Engineer: The target is AF_1994, an uncharacterized protein from Archaeoglobus fulgidus, and the site spans helices, strands and loops rich in aromatic and acidic residues. Its sequence is: SVTVGHTTVYYTNVPDAKAEVLAGYLQEEFGFTSDTDILLSMSGNEYEVRIPSSYSSPSEVEESFKVYFALLASRVSEEVFFGSPVKLVLVTHQNDELFAVKNQYSFEKAGRVFVYFKGVDREQAFNLANYLESLVGENYDWDVIFEQSEGVYHVVPFVGINDASELTPEMENSYQSMATELEDVLGGDVVVHLVNFEGYEVAAFEG

The starting nanobody, numbered sequentially rather than by an antibody scheme, is: QGQLVESGGGLVQPGGSLRLSCADAGSTFSSYYMAWYRQAPGKERELVARITSGDSTNYADFVKGRFTISRDNAKSTLYLQMNSLKPEDTAMYYCARVRYSGSSFGTDYWGQGTRVTVSA

Folding the sequences together gives this model.
């Protein structure tokens, strides 16, 4: 096993160095203050990471946490395992499975702006991340999905409102301006889709 | 830096009022919920109030209408108006940027806190 802070990783079929990077990554990500045991294994070409929680049944896991956990799988894949397939499994303290996700996206970042991308070039994802960071600064956490479908770039920032009724004129103006500017940044048609932390779309803005 | 900085704490008599402030509390892009938490000595940190970027609010049961969370986007400032203060409100009060309900760790970002003491 390897320990960083309160995070201990027990591992099989994985190099010591990767287990240590995972321990550090999860300690930073979750900020564990109590000793926490992570199980890491590799089967075929897929890494499995089992993360304990105090939830006792699958129905107790909030939808917003499931969304977060799914995005985390993509970050762990890229940041710890160099883009390799990753399955994150949320478990009870008795190691019973509650919820599992696999990485769905590649990942780029600028500061704390995190871009989860599919079907676009890494350079474009990097350009998007830098553009967004220029708007909010390097210490502003922002999760954004970035995809291309049918010739249109879809930029999907997560936002801190619950539904469309909370959308303010200031937010509308800001995101409309973003959608317009992104067409130059990305070199094509853009739609910006605002989603809440449960993953439901609350607004869309065409560039 | 993007650090949250709380102010407005202090010593107050029971029944009194305080207004807590948190600077650098938001962005025009609304990527966070904002919240106030508190922690009394020897106790776990607990939610006091939460506000979305559209001003939807949620309060802990112990608040019972005594506290009001609000925000001023033009000043990027979060507020907690605390009225009818009781000795059990004595705690460190923390401003937080919060994402993903149910996560008390991970990507959350916390201020250093401001002390509120309610004593006769």
């Amino acid at each position: 096993s390897v320990t960083v802070g309160h995070t201990t990783v027990y591992y099989t079929n994985v190099p010591d160095a990767k287990a240590e990077v995972l321990a550090g990554y999860l300690q930073e990500e979750f900020g564990f203050t109590s000793d926490t045991d992570i199980l890491l294994s590799m089967s075929g070409n897929e890494y499995e990471v089992r993360i304990p929680s105090s939830y006792s049944s699958p129905s107790e896991v909030e939808e917003s946490f499931k969304v977060y956990f799914a995005l985390l799988a993509s970050r762990v894949s890229e940041e710890v395992f160099f883009g390799s397939p990753v399955k994150l499994v949320l478990v009870t303290h008795q190691n019973d499975e509650l919820f599992a996700v696999k990485n769905q996206y590649s990942f780029e970042k600028a500061g704390r702006v995190f871009v989860y991308f599919k079907g676009v070039d890494r350079e474009q994802a990097f350009n998007l991340a830098n553009y967004l960071e220029s708007l909010v600064g390097e210490n502003y956490d922002w999760d954004v999905i970035f995809e291309q479908s049918e010739g249109v770039y879809h930029v999907v920032p997560f936002v801190g409102i619950n539904d469309a009724s909370e959308l303010t004129p200031e937010m509308e103006n800001s995101y409309q301006s973003m959608a317009t500017e992104l067409e130059d940044v990305l070199g094509g048609d853009v739609v910006v889709h605002l989603v809440n932390f449960e993953g439901y779309e609350v607004a869309a803005f065409e560039g | 830096q993007g650090q949250l900085v709380e102010s407005g704490g202090g010593l107050v008599q029971p029944g009194g009022s305080l207004r807590l402030s948190c600077a650098d509390a938001g962005s025009t892009f609304s990527s966070y919920y904002m919240a106030w938490y508190r922690q009394a000595p020897g106790k776990e940190r607990e939610l006091v109030a939460r506000i979305t970027s559209g001003d939807s609010t949620n309060y802990a049961d112990f608040v019972k209408g005594r506290f009001t969370i609000s925000r001023d986007n033009a000043k990027s400032t979060l507020y907690l108006q605390m009225n009818s203060l009781k000795p059990e409100d004595t705690a460190m009060y923390y401003c937080a940027r919060v994402r993903y309900s149910g996560s008390s760790f991970g990507t959350d970002y916390w201020g250093q806190g401001t002390r509120v003491t309610v004593s006769a």

How do they meet?

Analyst: Every structure and binding change here is computed, not measured. In the binder's CDR1, Phe29 nestles among target Leu135, Val136, Trp142, Tyr175 and Met178. CDR2 hydrogen-bonds to target Gly160 and Glu166, while Arg99 and Tyr100 of CDR3 engage target Asp143.

Engineer: Binder Tyr33 lies against target Gly160 and Phe197 and hydrogen-bonds to Asn162, while binder Thr107 grazes target Tyr68. What about tryptophan in place of Tyr33 and tyrosine in place of Thr107?

Analyst: Predicted binding is greatly reduced. No reliable pose emerges, so contacts cannot explain it. Tryptophan may be too bulky and lose the hydrogen bond, but this design doesn't separate the mutations.

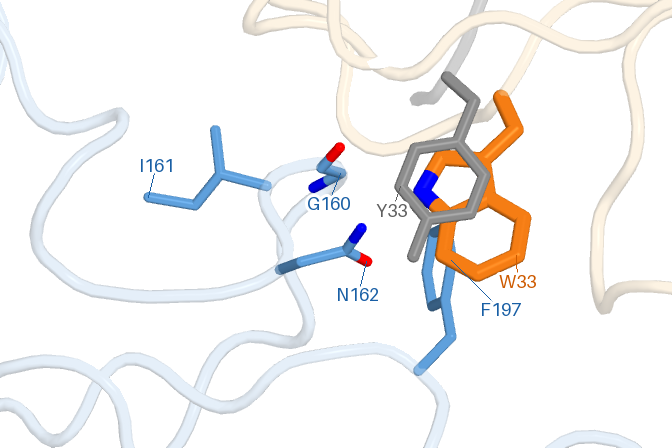
Tryptophan in place of Tyr33, with the old side chain gray, the new one orange, and target residues including Gly160, Asn162 and Phe197 blue. These views use one predicted model apiece and draw its polar contacts as dashes; some don't hold up in repeat predictions, and the text doesn't count them.

Engineer: From the start again, what about tyrosine in place of Thr107 with lysine in place of Ser104, a CDR3 residue without a lasting contact?

Analyst: Predicted binding is essentially unchanged, so the starting design stays. Lys104 meets target Ser54 and Tyr55, and Tyr107 rests on target Phe30. Since Tyr107 is tolerated here, tryptophan looks the likelier cause of the earlier loss.

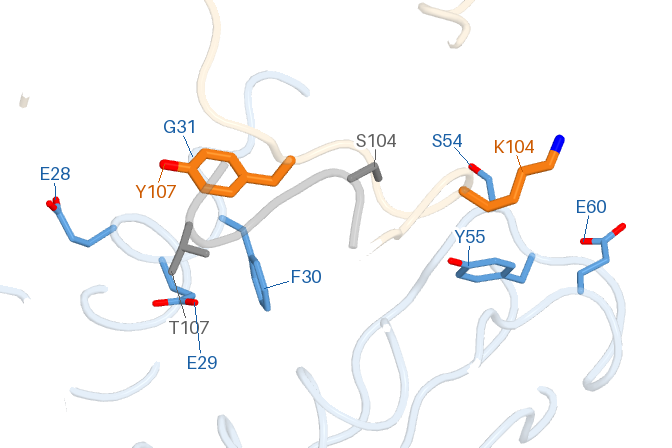
Lysine in place of Ser104 and tyrosine in place of Thr107 near target Phe30, Ser54 and Tyr55, with the old binder overlaid on the new pose.

Engineer: And tyrosine in place of Thr107 with leucine in place of Phe105, which leans on target Phe30?

Analyst: That is probably less likely to bind, by the model, and is set aside. Leu105 contacts target Phe65, and Tyr107 target Phe30 and Tyr68. This aromatic patch may prefer a broad ring at 105.

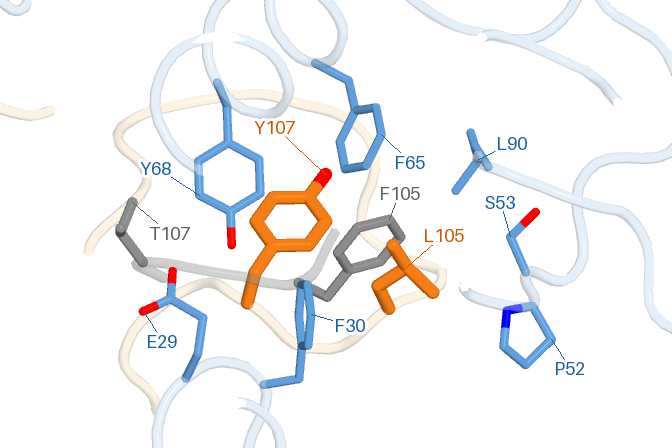
Leucine in place of Phe105 and tyrosine in place of Thr107 near target Phe30, Phe65 and Tyr68, with the old binder overlaid on the new pose.

Engineer: Binder Thr28 touches target Glu170, binder Val98 has no stable partner, and binder Ser101 bonds through its backbone to target Ser64. What about proline in place of both Thr28 and Ser101, with isoleucine in place of Val98?

Analyst: This is expected to enhance affinity and becomes the best design so far. Pro28 contacts target Glu170 and Ser174. Pro101 keeps the backbone bond and adds packing against target Phe197, which Ile98 brushes. Proline restricts the backbone and may preshape both loops, though the credit can't be divided.

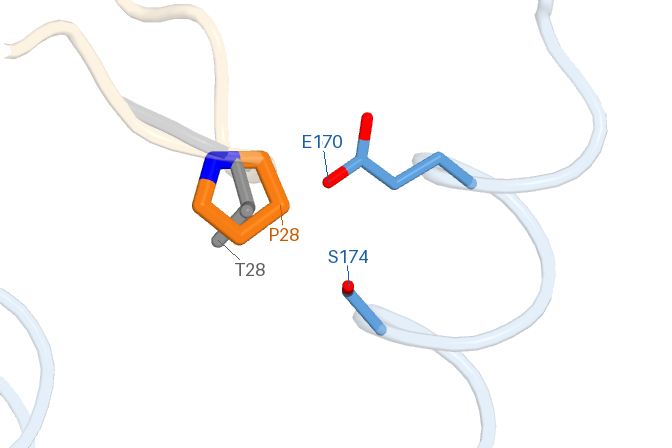
Proline in place of Thr28, beside target Glu170 and Ser174.

Engineer: Suppose we undo those prolines, with threonine in place of Pro28 and serine in place of Pro101, and put tyrosine in place of Thr107, which now lacks a regular contact.

Analyst: That is expected to be a much weaker binder. Thr28 and Ser101 add hydrogen bonds to target Ser174 and Ser64 respectively, and Tyr107 skims target Glu29. Loop stiffness may matter more than those bonds, although the tyrosine could contribute.

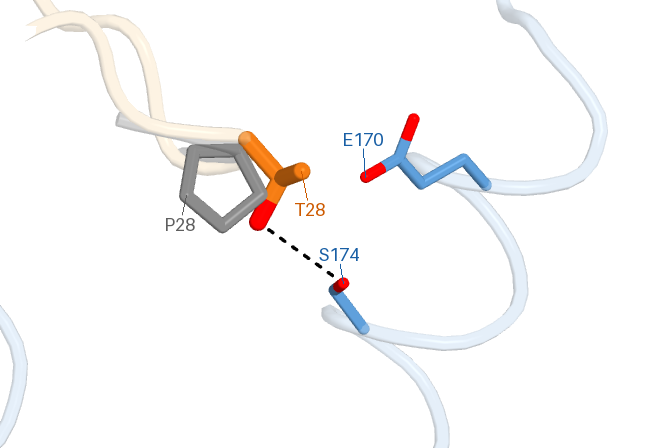
Threonine in place of Pro28, beside target Glu170 and Ser174.

Engineer: Keeping Pro28, what about valine in place of Ile98 and alanine in place of Pro101, both neighbors of target Phe197?

Analyst: Predicted binding is reduced. Ala101 still bonds to target Ser64 and touches Glu62, but neither new residue holds Phe197. Losing proline's packing and rigidity is a plausible cause.

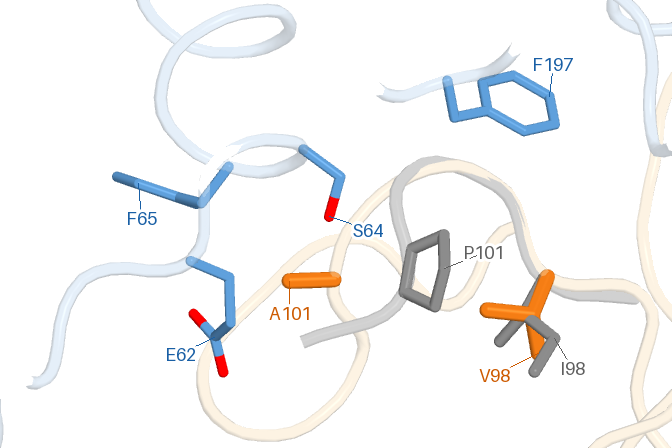
Alanine in place of Pro101 and valine in place of Ile98, with target Glu62, Ser64 and Phe197.

Engineer: Binder Gly102 and Ser103 lightly touch target Tyr55 and Glu62, while binder Ser104 remains unengaged. What about threonine in place of Gly102, glycine in place of Ser103 and arginine in place of Ser104?

Analyst: Expected affinity is about the same, so none is kept. Arg104 lies against target Tyr55 and forms a salt bridge with Glu60, and Thr102 meets target Glu62 and Phe65. Binder Pro101 loses its bond to target Ser64, perhaps offsetting those gains.

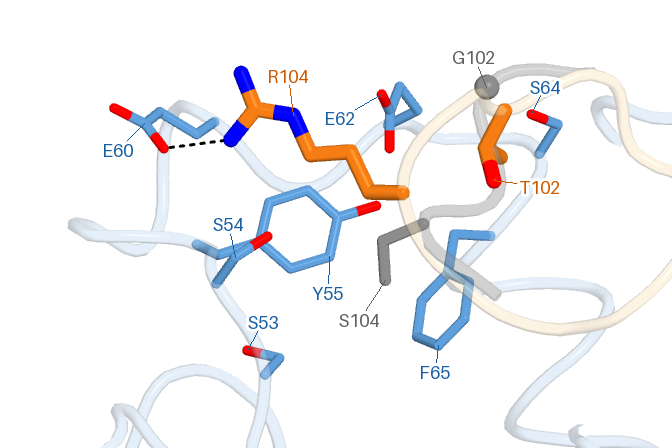
Threonine in place of Gly102 and arginine in place of Ser104, with target Tyr55, Glu60, Glu62 and Phe65.

Engineer: What about only alanine in place of Gly102, at the edge of target Tyr55 and Glu62?

Analyst: That is expected to reduce affinity. Ala102 reaches target Phe65, but distant CDR1 contacts rearrange, and binder Phe29 loses its backbone bond to target Tyr175. The methyl may shift the pose without offering a hydrogen bond in return.

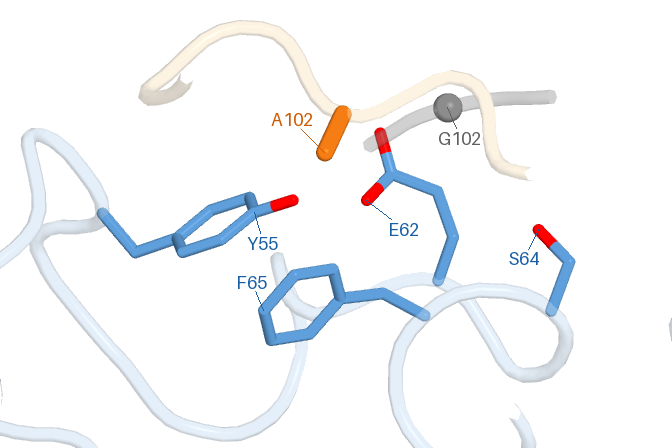
Alanine in place of Gly102, near target Tyr55, Glu62 and Phe65.

Engineer: And leaving Gly102 alone, with glycine in place of the loosely contacting Ser103 and arginine in place of the unengaged Ser104?

Analyst: Predicted binding is slightly improved, making this the best design so far. Arg104 hydrogen-bonds to target Ser54, lies on Tyr55 and pairs with Glu60, while Gly103 stays peripheral. Arginine's reach and charge likely suit this acidic, aromatic patch, and Thr102 apparently cancels the small benefit in the earlier design.

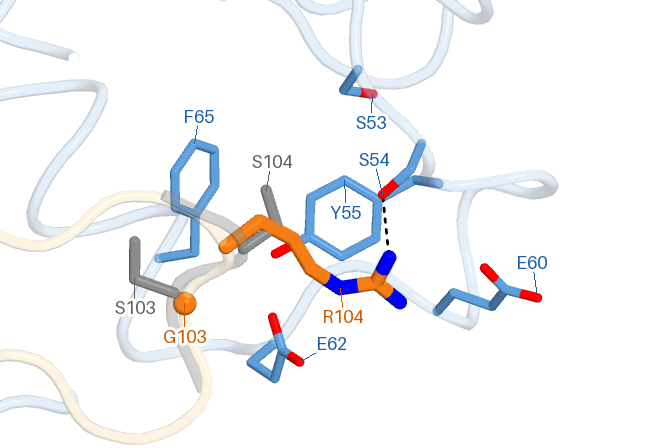
Arginine in place of Ser104 and glycine in place of Ser103, with target Ser54, Tyr55, Glu60 and Glu62.

Engineer: What about isoleucine in place of that Arg104, tyrosine in place of Phe29 in its hydrophobic pocket, and methionine in place of binder Ser53, whose backbone bonds to target Gly160?

Analyst: It is far less likely to bind, by the model. Ile104 loses the salt bridge and hydrogen bonds, and binder Tyr100 loses packing against target Ser64, Val67 and Phe158. Tyr29 and Met53 retain the old contacts, but burying tyrosine's hydroxyl may be costly. No single mutation can be blamed.

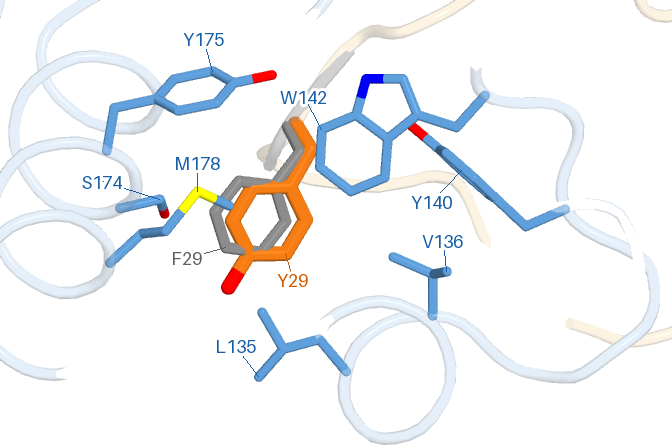
Tyrosine in place of Phe29, among target Leu135, Val136, Trp142, Tyr175 and Met178.

Engineer: In the best design so far, Ile98 grazes target Phe197, Gly102 and Gly103 graze target Tyr55 and Glu62, and Gly106 grazes target Glu29. What about valine in place of Ile98, serine in place of Gly102, asparagine in place of Gly103 and threonine in place of Gly106?

Analyst: This is expected to be a stronger binder, and all four carry forward. Ser102 hydrogen-bonds to target Tyr55 and Glu62, and Asn103 bonds to Glu62 through both backbone and side chain. Val98 and Thr106 make only faint contact, so small donors around that carboxylate are the likeliest explanation.

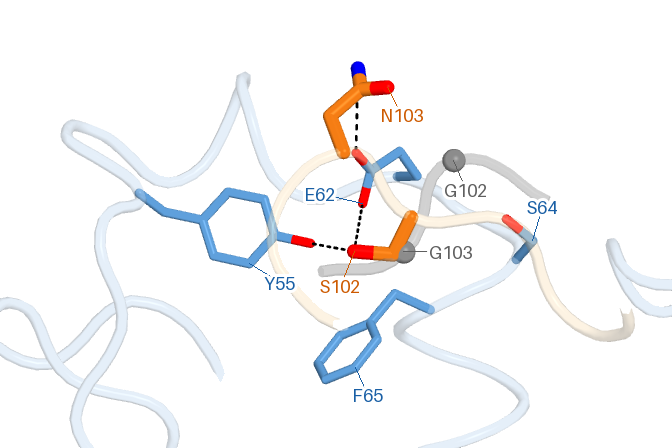
Serine in place of Gly102 and asparagine in place of Gly103, near target Tyr55, Glu62 and Phe65.

Engineer: In CDR1, what about aspartate in place of Ser27, which rests against target Tyr140?

Analyst: Predicted binding hardly moves, so serine stays. Asp27 hydrogen-bonds to Tyr140, but binder Pro28 leaves target Glu170 and Ser174 for that same tyrosine. It looks like an even trade.

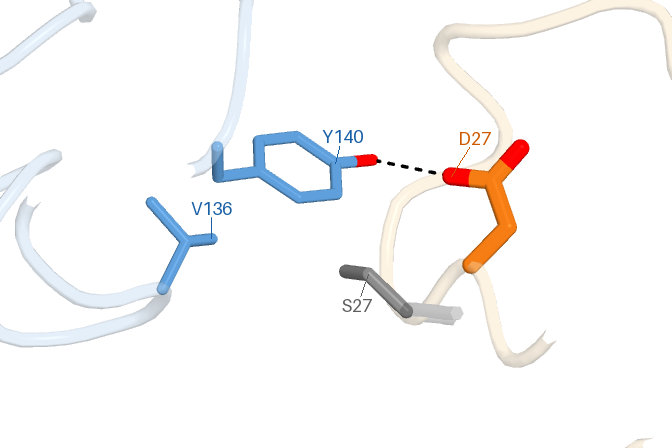
Aspartate in place of Ser27, near target Val136 and Tyr140.

Engineer: And phenylalanine in place of Thr106, which just reaches target Phe30?

Analyst: That is about as likely to bind, by the model, and threonine stays. The ring also only brushes Phe30, suggesting that extra bulk finds little to pack against here.

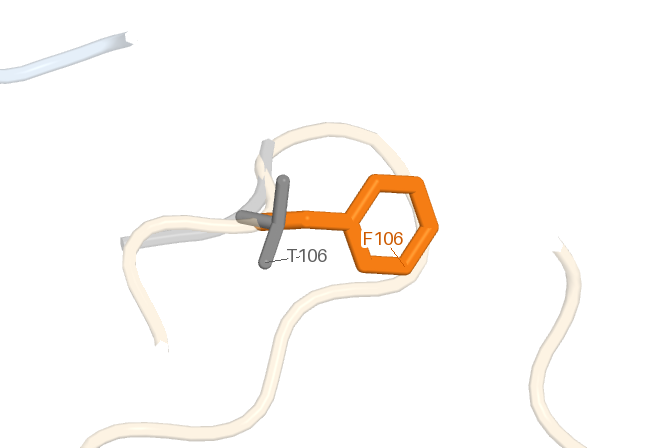
Phenylalanine in place of binder Thr106.

Engineer: What about aspartate in place of both Ser27, beside target Tyr140, and Asn103, which bonds to target Glu62?

Analyst: Predicted binding is roughly unchanged, and neither is adopted. Asp27 again bonds to Tyr140. Asp103 brings a like charge close to Glu62 yet keeps the backbone bond, which may matter more than the side chain's.

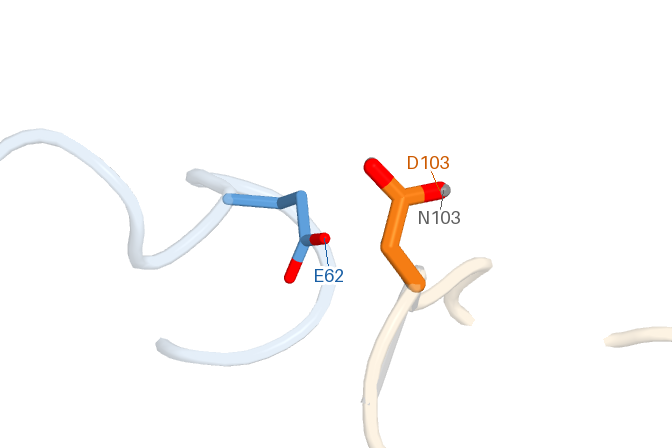
Aspartate in place of Asn103, beside target Glu62.

Engineer: Binder Ser56, in CDR2, hydrogen-bonds to target Glu166, and binder Arg104 holds target Ser54, Tyr55 and Glu60. What about lysine in place of Ser56 and asparagine in place of Arg104?

Analyst: Expected affinity is similar, so the best design so far stands. Lys56 forms a salt bridge with target Asp163 and a hydrogen bond with Ser165. Asn104 still touches target Ser54 and Tyr55 but loses the polar bonds. One salt bridge may compensate for the other.

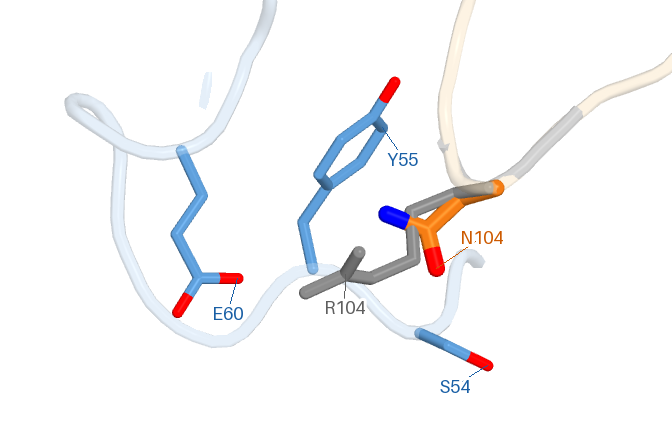
Asparagine in place of Arg104, near target Ser54, Tyr55 and Glu60.

Engineer: Which design is best overall?

Analyst: The one with Pro28, Pro101, Ser102, Asn103, Arg104 and Thr106, whose predicted binding is greatly improved over the start, with a confidently modelled interface: QGQLVESGGGLVQPGGSLRLSCADAGSPFSSYYMAWYRQAPGKERELVARITSGDSTNYADFVKGRFTISRDNAKSTLYLQMNSLKPEDTAMYYCARVRYPSNRFTTDYWGQGTRVTVSA

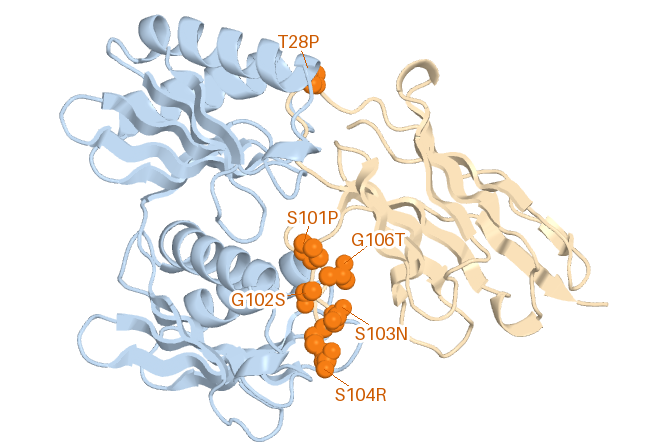
The final complex, with the target pale blue, the binder pale orange and side chains that differ from the start as orange spheres.

Engineer: So what does this target want from a binder?

Analyst: The predictions favor retaining the binder's aromatic anchors: Phe29 in the pocket around target Trp142, Tyr33 by target Asn162, Tyr100 by target Tyr68, and Phe105 among target Phe30, Phe32 and Phe65. Binder Ser31 holds target Tyr140, and binder Arg99 pairs with target Asp143. Around these, they favor prolines at 28 and 101, small hydrogen-bond donors at 102 and 103 facing target Glu62, and arginine at 104 near target Glu60, though that arginine seems replaceable with compensation elsewhere.

They disfavor alanine at 102 and give no reward for a larger ring at 106. Tryptophan at 33, tyrosine at 29, isoleucine at 104, removing the prolines and probably leucine at 105 also look risky, although each appears only alongside other mutations.